The target, a bacterial plasmid pRiA4b Orf3-like domain-containing protein: MIWTLKIECEWGRHLEEECIRMIEIEEESTLYDLHLLIQKLVKFDNDHLFEFFRGRHFKNRKPLFSEDAWDFDYEKAIDNYHQMTLNEIYPLPKGLKLFYHFDFGDDWIFKITKSRKKPKSPDKDVEYPQLIESIGPSPQQYPIWEE

The starting binder, an antibody Fv: VH: DVQLQESGPSLVKPSQTLSLTCSVTGDSKKVPGWSWIRKFPGNRLEYMGYVLNDGNTNYNPSLKSRISITRDTSKNQYYLDLNSVTTEDTATYYCANLLLFYWGQGTLVTVSA VL: DIVLTQSPATLSVTPGNSVSLSCRASQSVGNRLHWYQQKSHESPRLLIKYASRLESGIPSRFSGSGSGTDFTLSINSVETEDFGMYFCQQNDNRPTTFGGGTKLEIK

Computed backbone of the complex, before any changes:
Amino acid sequence: MIWTLKIECEWGRHLEEECIRMIEIEEESTLYDLHLLIQKLVKFDNDHLFEFFRGRHFKNRKPLFSEDAWDFDYEKAIDNYHQMTLNEIYPLPKGLKLFYHFDFGDDWIFKITKSRKKPKSPDKDVEYPQLIESIGPSPQQYPIWEE
Amino acid sequence: DVQLQESGPSLVKPSQTLSLTCSVTGDSKKVPGWSWIRKFPGNRLEYMGYVLNDGNTNYNPSLKSRISITRDTSKNQYYLDLNSVTTEDTATYYCANLLLFYWGQGTLVTVSA
Amino acid sequence: DIVLTQSPATLSVTPGNSVSLSCRASQSVGNRLHWYQQKSHESPRLLIKYASRLESGIPSRFSGSGSGTDFTLSINSVETEDFGMYFCQQNDNRPTTFGGGTKLEIK
């Protein structure tokens, strides 16, 4: 089945303008697939570490995996992201959202929301994932400074 | 697709430092880290360790403090240094992505007086 | 360290026949067990990840099963290109370890 997701940049050290991307994606897509898609959608270089977490707000972090609450192991997290699919993550507990955090220095944080649109069968003429709406420019990962 | 190429000396003398380079091209620039593995004569494989894109490392305890894995992300190159080698370090050395899904061609390093 | 024991060490087979290769872990590794093929003068090639997931581009005659401590790689109707070494690998517990390998050779 194909889902509609809203991907919204909520925070970033250099965030200046609204950035929202609406996409159609297979429910069996992994979190690692979603990571790669977000990097492509916002035209980042994918050159820093990343993680997924859940929370009511991006400042109220809850780990996605219970083992990470105490002893975060990045290799294990990446391994889990290759296995965990969107249809295993959603629905989230009431009030919680999925967040994607890229670059632990610049703190690029994206909120990921599953649309209320009914899931649909794949269109055989469409390659998924597909961008269906784009609001605002891509954020500048590396702004240019003339000082 | 990923292209990985190990390079460095094929012969190293005992007590010296073995230094190898992994050069990476293609979509591999989109991975969070890189690993080194070696295969001894007799087909025994040993995981050596990794370096992440932020420079953090994790090493096999069997290599103690002899190993150093570093990176230059601007050149898309990853480096292995193994200090104080002995003939028991003779092996084919491979680089691979963090989770070992893609491997390089390997380079044979012989440690001999 | 988690020890992975592969058996048999060598398996002779006539092309067209089917085979199964065993990998046993010294403690549970869940599904974090992967299978590789390595032919002479080549690098390892990933066949199966997470015990049973066939890697893209790998022929469907390869399959994996098992969980916990006992794992099997199966090759249905072995082809001449399948001869070589087969390794299992776990990444559930540090350090990552490999099995000793099974050599698949022509009978």

The site combined a target loop and strand running from Asp45 to Phe50, a largely helical, acid-rich stretch from Asp73 to Gln83, and the helical residues Tyr32 and Leu36. Below, binder residues are tagged HC (heavy chain) or LC (light chain), and untagged residues belong to the target. Numbering is sequential along each chain. All structures and binding outcomes came from computation, and none was measured.

## Design 1: HC 32

The variant with isoleucine in place of HC Pro32 was predicted to perform better against the target than the starting sequence. In CDR-H1, the proline had rested against Tyr32 and Ile78. Isoleucine kept Ile78 and traded Tyr32 for Phe50, while HC Asn53 picked up contacts with Asn46 and Asp47. The branched hydrocarbon probably reached further into this hydrophobic patch. This design became the parent sequence.

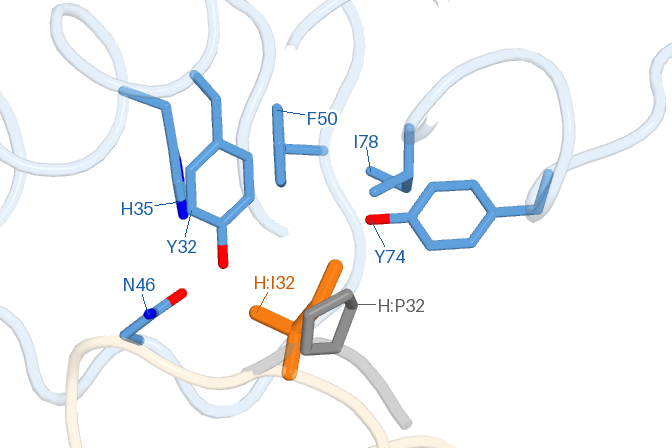
Isoleucine (orange) in place of HC Pro32 (gray), with target residues including Tyr32, Phe50 and Ile78 in blue. Each close-up shows one of several predicted models, with close polar atoms joined by dashes; only those that persist from model to model count as bonds in the text.

## Design 2: HC 53, LC 91 and LC 96

Isoleucine went in place of HC Asn53, and arginine in place of both LC Asn91 and LC Thr96; relative to the parent sequence, predicted binding improved. In CDR-H2, the isoleucine gave up a hydrogen bond to the Asn46 backbone but lay against His48 as well as Asp47. In CDR-L3, LC Arg91 turned a hydrogen bond with Asp79 into a salt bridge. LC Arg96, where threonine had made no lasting contact, paired with Glu75 as LC Arg94 let go of it.

Extra positive charge plausibly suited the acidic helix, though no single replacement could be credited. All three were carried forward.

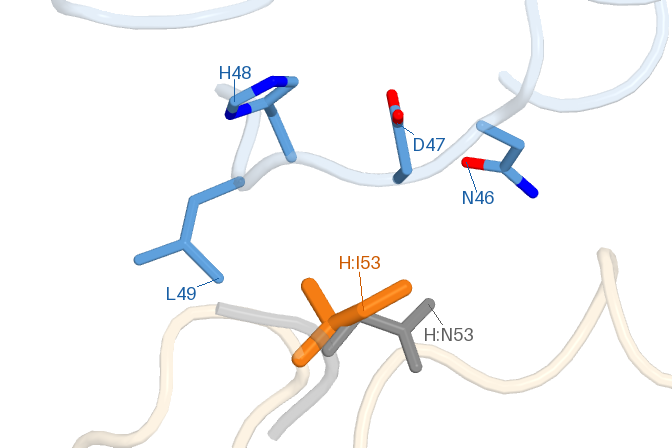
Isoleucine in place of HC Asn53, beside target Asn46, Asp47, His48 and Leu49.

## Design 3: HC 52, HC 98 and LC 53

After receiving tyrosine in place of HC Leu52, phenylalanine in place of HC Leu98 and glutamate in place of LC Arg53, the binder was predicted to bind more weakly. The tyrosine kept leucine's contacts with Leu49 and Tyr74, but the phenylalanine in CDR-H3 held only Glu75 and lost Ile78. The glutamate in CDR-L2 lost arginine's glancing contact with His82 and Gln83. Poorer hydrophobic fit or added negative charge could have been responsible. The parent sequence stayed.

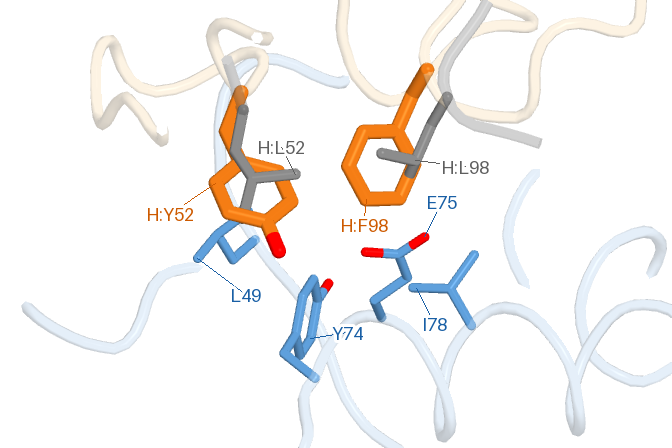
Tyrosine in place of HC Leu52 and phenylalanine in place of HC Leu98, with target Leu49, Tyr74, Glu75 and Ile78.

## Design 4: HC 54 and LC 94

Once it had phenylalanine in place of HC Asp54 and tyrosine in place of LC Arg94, the binder was expected to hold the target far more loosely. The aspartate had lain against Leu49, and the arginine had formed a salt bridge with Asp73. The variant could not be placed reliably on the target, so the loss of that charge pair was only a possible cause. Neither replacement was kept.

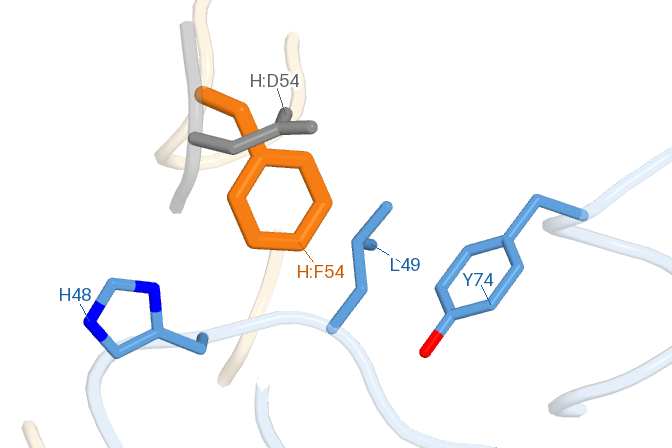
Phenylalanine in place of HC Asp54, with target His48, Leu49 and Tyr74.

## Design 5: LC 31, LC 92 and LC 96

With leucine in place of LC Asn31, tyrosine in place of LC Asp92 and alanine in place of LC Arg96, predicted binding fell sharply. The old side chains had supplied a hydrogen bond to Gln83 and salt bridges to Lys76 and Glu75, respectively. No trustworthy model of the complex emerged, but stripping complementary charges from CDR-L3 was a likely cost. The parent sequence was retained.

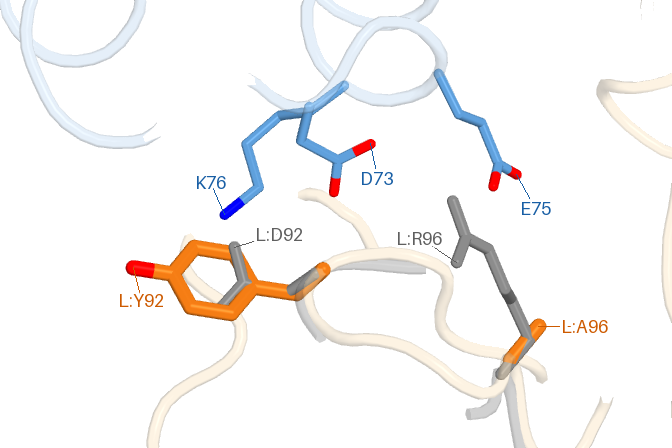
Tyrosine in place of LC Asp92 and alanine in place of LC Arg96, laid onto the parent's pose near target Asp73, Glu75 and Lys76.

## Design 6: HC 30 and LC 50

In this prediction, isoleucine in place of HC Lys30 and asparagine in place of LC Tyr50 made binding stronger. Like the lysine, the isoleucine touched Leu36 and hydrogen-bonded to Tyr32 through its backbone. The smaller asparagine in CDR-L2 kept a hydrogen bond to Asp79 and contact with Gln83, but released His82 and the Asp79 backbone. LC Arg91 switched its salt bridge from Asp79 to Glu75. Less bulk may have let the light chain settle differently, though the contacts offered no clear explanation. Both replacements joined the parent sequence.

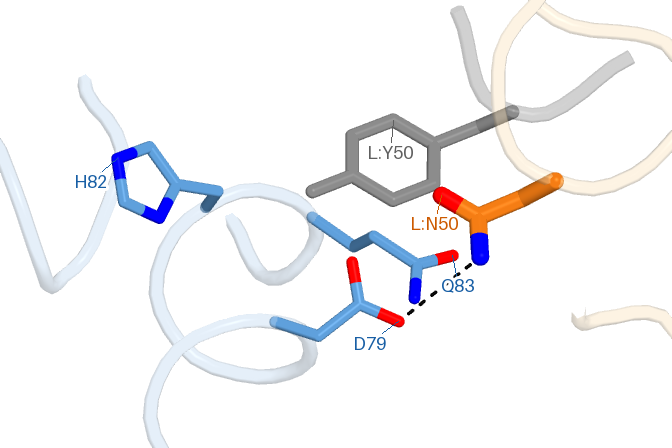
Asparagine in place of LC Tyr50, with target Asp79, His82 and Gln83.

## Design 7: HC 98

The variant with tyrosine in place of HC Leu98 was predicted to perform worse than the parent sequence. Tyrosine still met Glu75 and Ile78, but HC Leu52 lost Tyr74, HC Leu99 lost Glu75, and the light chain's salt bridges rearranged. This lone replacement suggested that an aromatic ring here disturbed the packing around it. Leucine stayed.

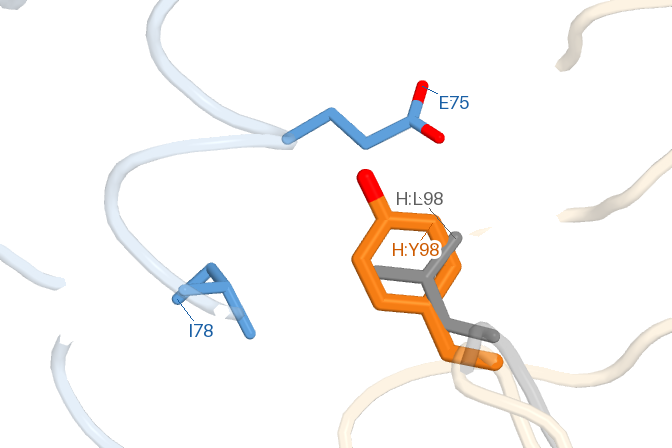
Tyrosine in place of HC Leu98, with target Glu75 and Ile78.

## Design 8: HC 30 and HC 53

Leucine went in place of HC Ile30 and valine in place of HC Ile53; predicted binding was essentially unchanged. Leucine preserved the contacts with Tyr32 and Leu36, and valine those with Asp47 and His48. Valine branches at the beta carbon as isoleucine does, which may have let it cover the same part of the loop. Neither was carried forward.

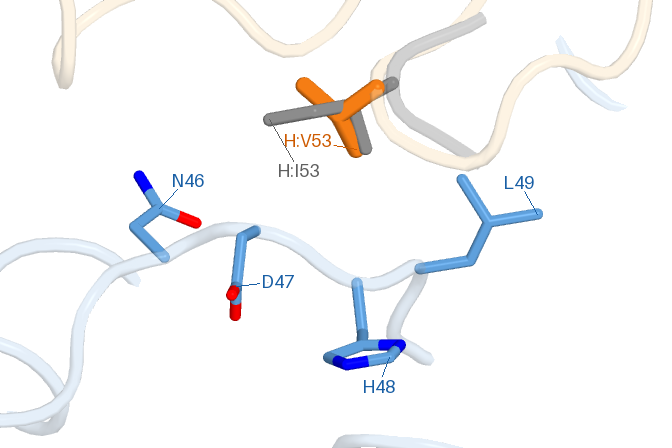
Valine in place of HC Ile53, beside target Asn46, Asp47, His48 and Leu49.

## Design 9: HC 99, LC 31 and LC 50

Given phenylalanine in place of HC Leu99, tyrosine in place of LC Asn31 and isoleucine in place of LC Asn50, the binder was modelled as binding far more weakly. Phenylalanine reached the same residues as leucine had (Glu75, Ile78, Asp79 and His82), but neighboring HC Leu98 came away from Glu75 and Ile78, perhaps crowded out. The isoleucine could not make asparagine's hydrogen bond to Asp79, and the tyrosine lost a faint contact with Gln83. All three were discarded.

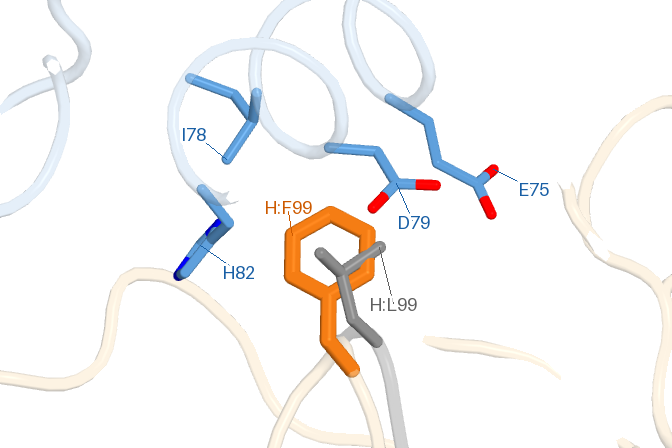
Phenylalanine in place of HC Leu99, with target Glu75, Ile78, Asp79 and His82.

## Design 10: HC 50, HC 53 and HC 98

Once it carried valine in place of HC Tyr50, glutamate in place of HC Ile53 and phenylalanine in place of HC Leu98, the binder was predicted to bind much more loosely. The tyrosine had only brushed Glu75, whereas the isoleucine had covered Asp47 and His48, and the leucine Glu75 and Ile78. The new complex was too uncertain to interpret. Repulsion from Asp47 and another ring at HC 98 were both plausible problems, and the parent sequence stood.

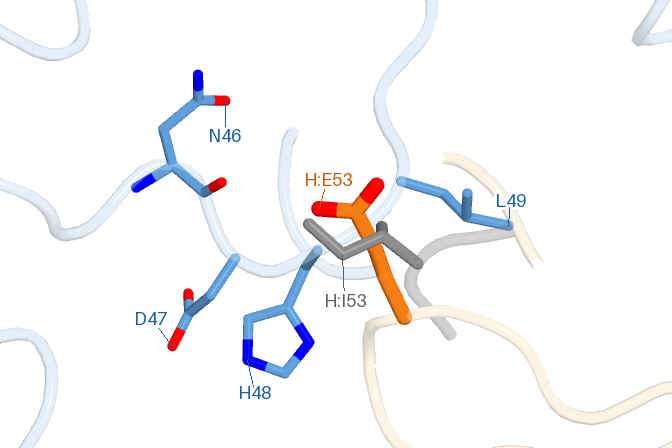
Glutamate in place of HC Ile53, beside target Asn46, Asp47, His48 and Leu49.

## Design 11: HC 53 and LC 32

With asparagine in place of HC Ile53 and lysine in place of LC Arg32, computed binding dropped steeply. Asparagine touched Asp47 but not His48. In CDR-L1, the arginine had lain along Lys76 despite their like charges, paired with Asp79 and hydrogen-bonded to Asn80. Lysine kept only the Asn80 bond, and LC Asn50 moved its hydrogen bond from Asp79 to Gln83. Arginine's broad guanidinium group may have mattered beyond its charge, although the two replacements could not be separated. Neither was kept.

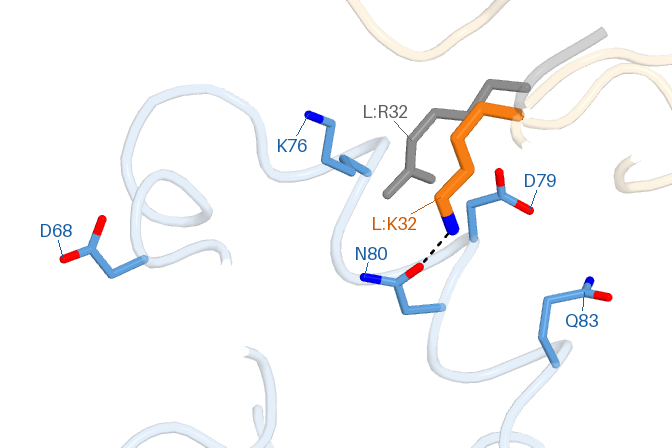
Lysine in place of LC Arg32, with target residues including Lys76, Asp79 and Asn80.

## Design 12: LC 94

In this prediction, lysine in place of LC Arg94 made no real difference to binding. The salt bridge to Asp73 survived, suggesting that either positive side chain could serve here. The parent sequence kept its arginine.

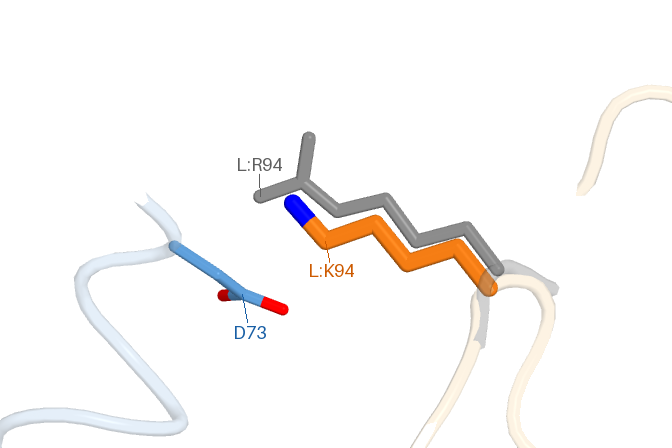
Lysine in place of LC Arg94, with target Asp73.

## Design 13: HC 53, LC 50 and LC 92

The variant with aspartate in place of HC Ile53, tyrosine in place of LC Asn50 and valine in place of LC Asp92 was predicted to perform far worse than the parent sequence. Its position on the target was unresolved. Tyrosine at LC 50 had bonded to Asp79 in earlier designs, much as asparagine did, so suspicion fell more on placing an acid beside Asp47 and removing the salt bridge to Lys76. The design was set aside.

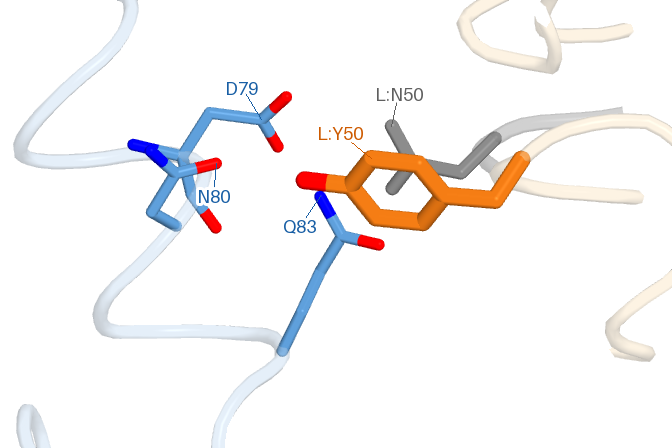
Tyrosine in place of LC Asn50, laid onto the parent's pose near target Asp79, Asn80 and Gln83.

## Design 14: HC 99 and LC 94

Phenylalanine went in place of HC Leu99 and glycine in place of LC Arg94; predicted binding deteriorated greatly. As in design 9, the ring kept leucine's partners while HC Leu98 lost Glu75 and Ile78, which supported the idea of crowding. However, glycine also removed the salt bridge to Asp73, and LC Asn50 lost its bond to Asp79, so the cost may have been shared. The parent sequence remained.

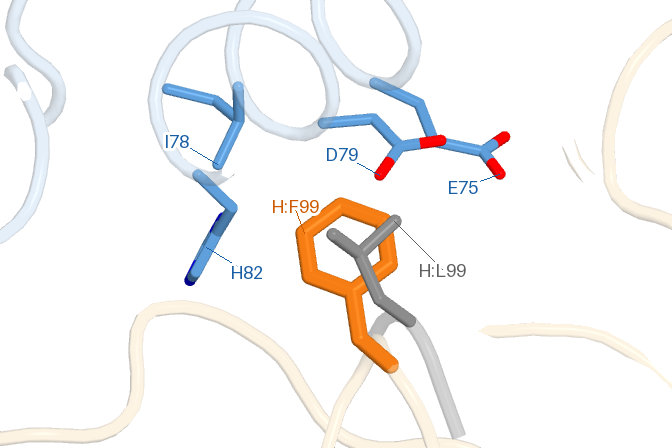
Phenylalanine in place of HC Leu99, among target Glu75, Ile78, Asp79 and His82.

## Design 15: HC 53, HC 101 and LC 50

After taking leucine in place of HC Ile53, isoleucine in place of HC Phe101 and lysine in place of LC Asn50, the binder was expected to bind more weakly. Leucine held Asp47 but missed His48, and the isoleucine in CDR-H3 lost the ring's contact with His82. Lysine stayed against Gln83 but bonded to Asn80 instead of Asp79, despite the available negative charge. Any of these losses could have contributed, and no replacement was kept.

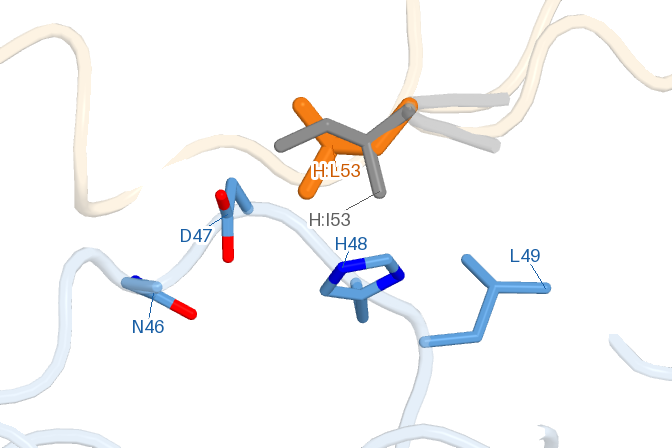
Leucine in place of HC Ile53, beside target Asn46, Asp47, His48 and Leu49.

## Design 16: HC 53, HC 54 and HC 99

Once it had leucine in place of HC Ile53, glutamate in place of HC Asp54 and tyrosine in place of HC Leu99, the binder's predicted hold was far looser. The old residues had touched both the loop from Asp47 to Leu49 and the helix around Ile78. No dependable structure showed what the new ones did, though the result fitted the earlier trouble with rings at HC 99. The parent sequence was unchanged.

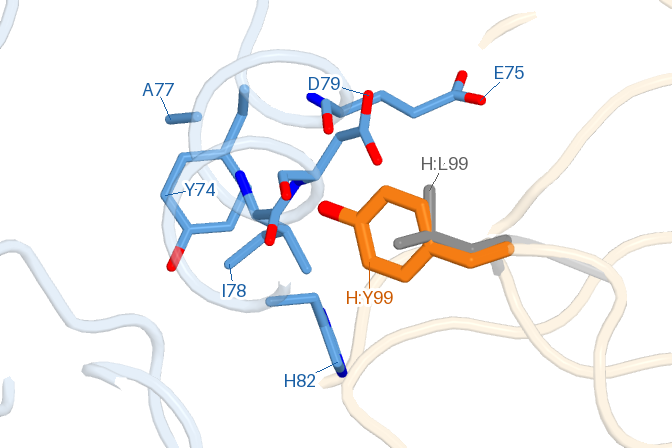
Tyrosine in place of HC Leu99, laid onto the parent's pose near target Glu75, Ile78, Asp79 and His82.

## Design 17: HC 30

With lysine back in place of HC Ile30, predicted binding stayed about level. The backbone bond to Tyr32 and the contact with Leu36 persisted, although LC Asn50 lost its bond to Asp79. This reversal suggested that design 6 owed its gain mainly to asparagine at LC 50. Isoleucine remained in the parent sequence.

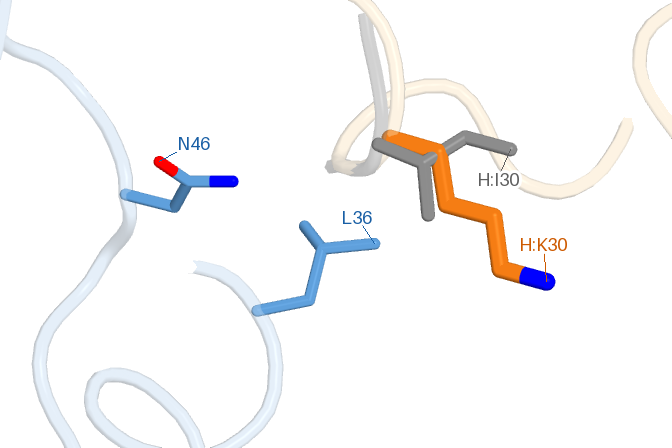
Lysine in place of HC Ile30, with target Leu36 and Asn46.

## What the predictions favored

The best design overall was design 6, predicted to bind far better than the start and modelled with a confident interface. It carried HC Ile30, HC Ile32, HC Ile53, LC Asn50, LC Arg91 and LC Arg96.

Its sequence: VH: DVQLQESGPSLVKPSQTLSLTCSVTGDSKIVIGWSWIRKFPGNRLEYMGYVLIDGNTNYNPSLKSRISITRDTSKNQYYLDLNSVTTEDTATYYCANLLLFYWGQGTLVTVSA VL: DIVLTQSPATLSVTPGNSVSLSCRASQSVGNRLHWYQQKSHESPRLLIKNASRLESGIPSRFSGSGSGTDFTLSINSVETEDFGMYFCQQRDNRPRTFGGGTKLEIK

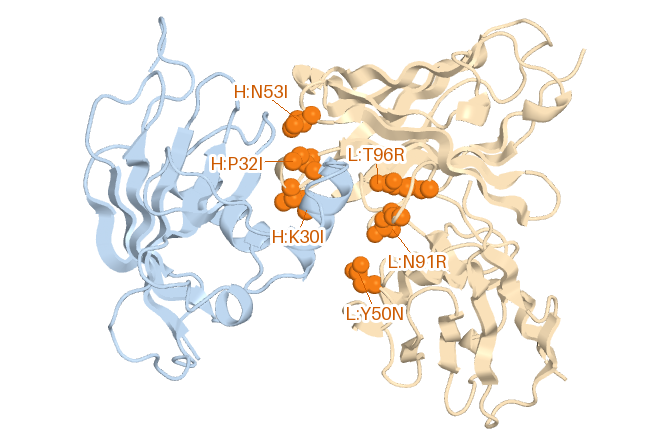
The final complex, with the target pale blue, the binder pale orange and the side chains that differ from the start as orange spheres.

On the heavy chain, the predictions favored aliphatic packing. The clearest case was HC Ile32, which ended up against Leu49, Phe50, Tyr74 and Ile78, sharing part of that patch with HC Leu52. Isoleucine or valine at HC 53 covered Asp47 and His48, while HC Leu98 and HC Leu99 lay on the helix and HC Phe101 met His82. HC 30 accepted lysine, isoleucine or leucine, probably because its hydrogen bond came from the backbone.

On the light chain, they favored complementary charges: LC Arg32 for Asp79, LC Arg91 and LC Arg96 for Glu75, arginine or lysine at LC 94 for Asp73, and LC Asp92 for Lys76. A small, polar asparagine appeared to suit LC 50.

The predictions argued against aromatic rings at HC 98. Less certainly, because these changes came alongside others, they also argued against rings at HC 99, acids at HC 53, lysine at LC 32 and removing the charges of CDR-L3.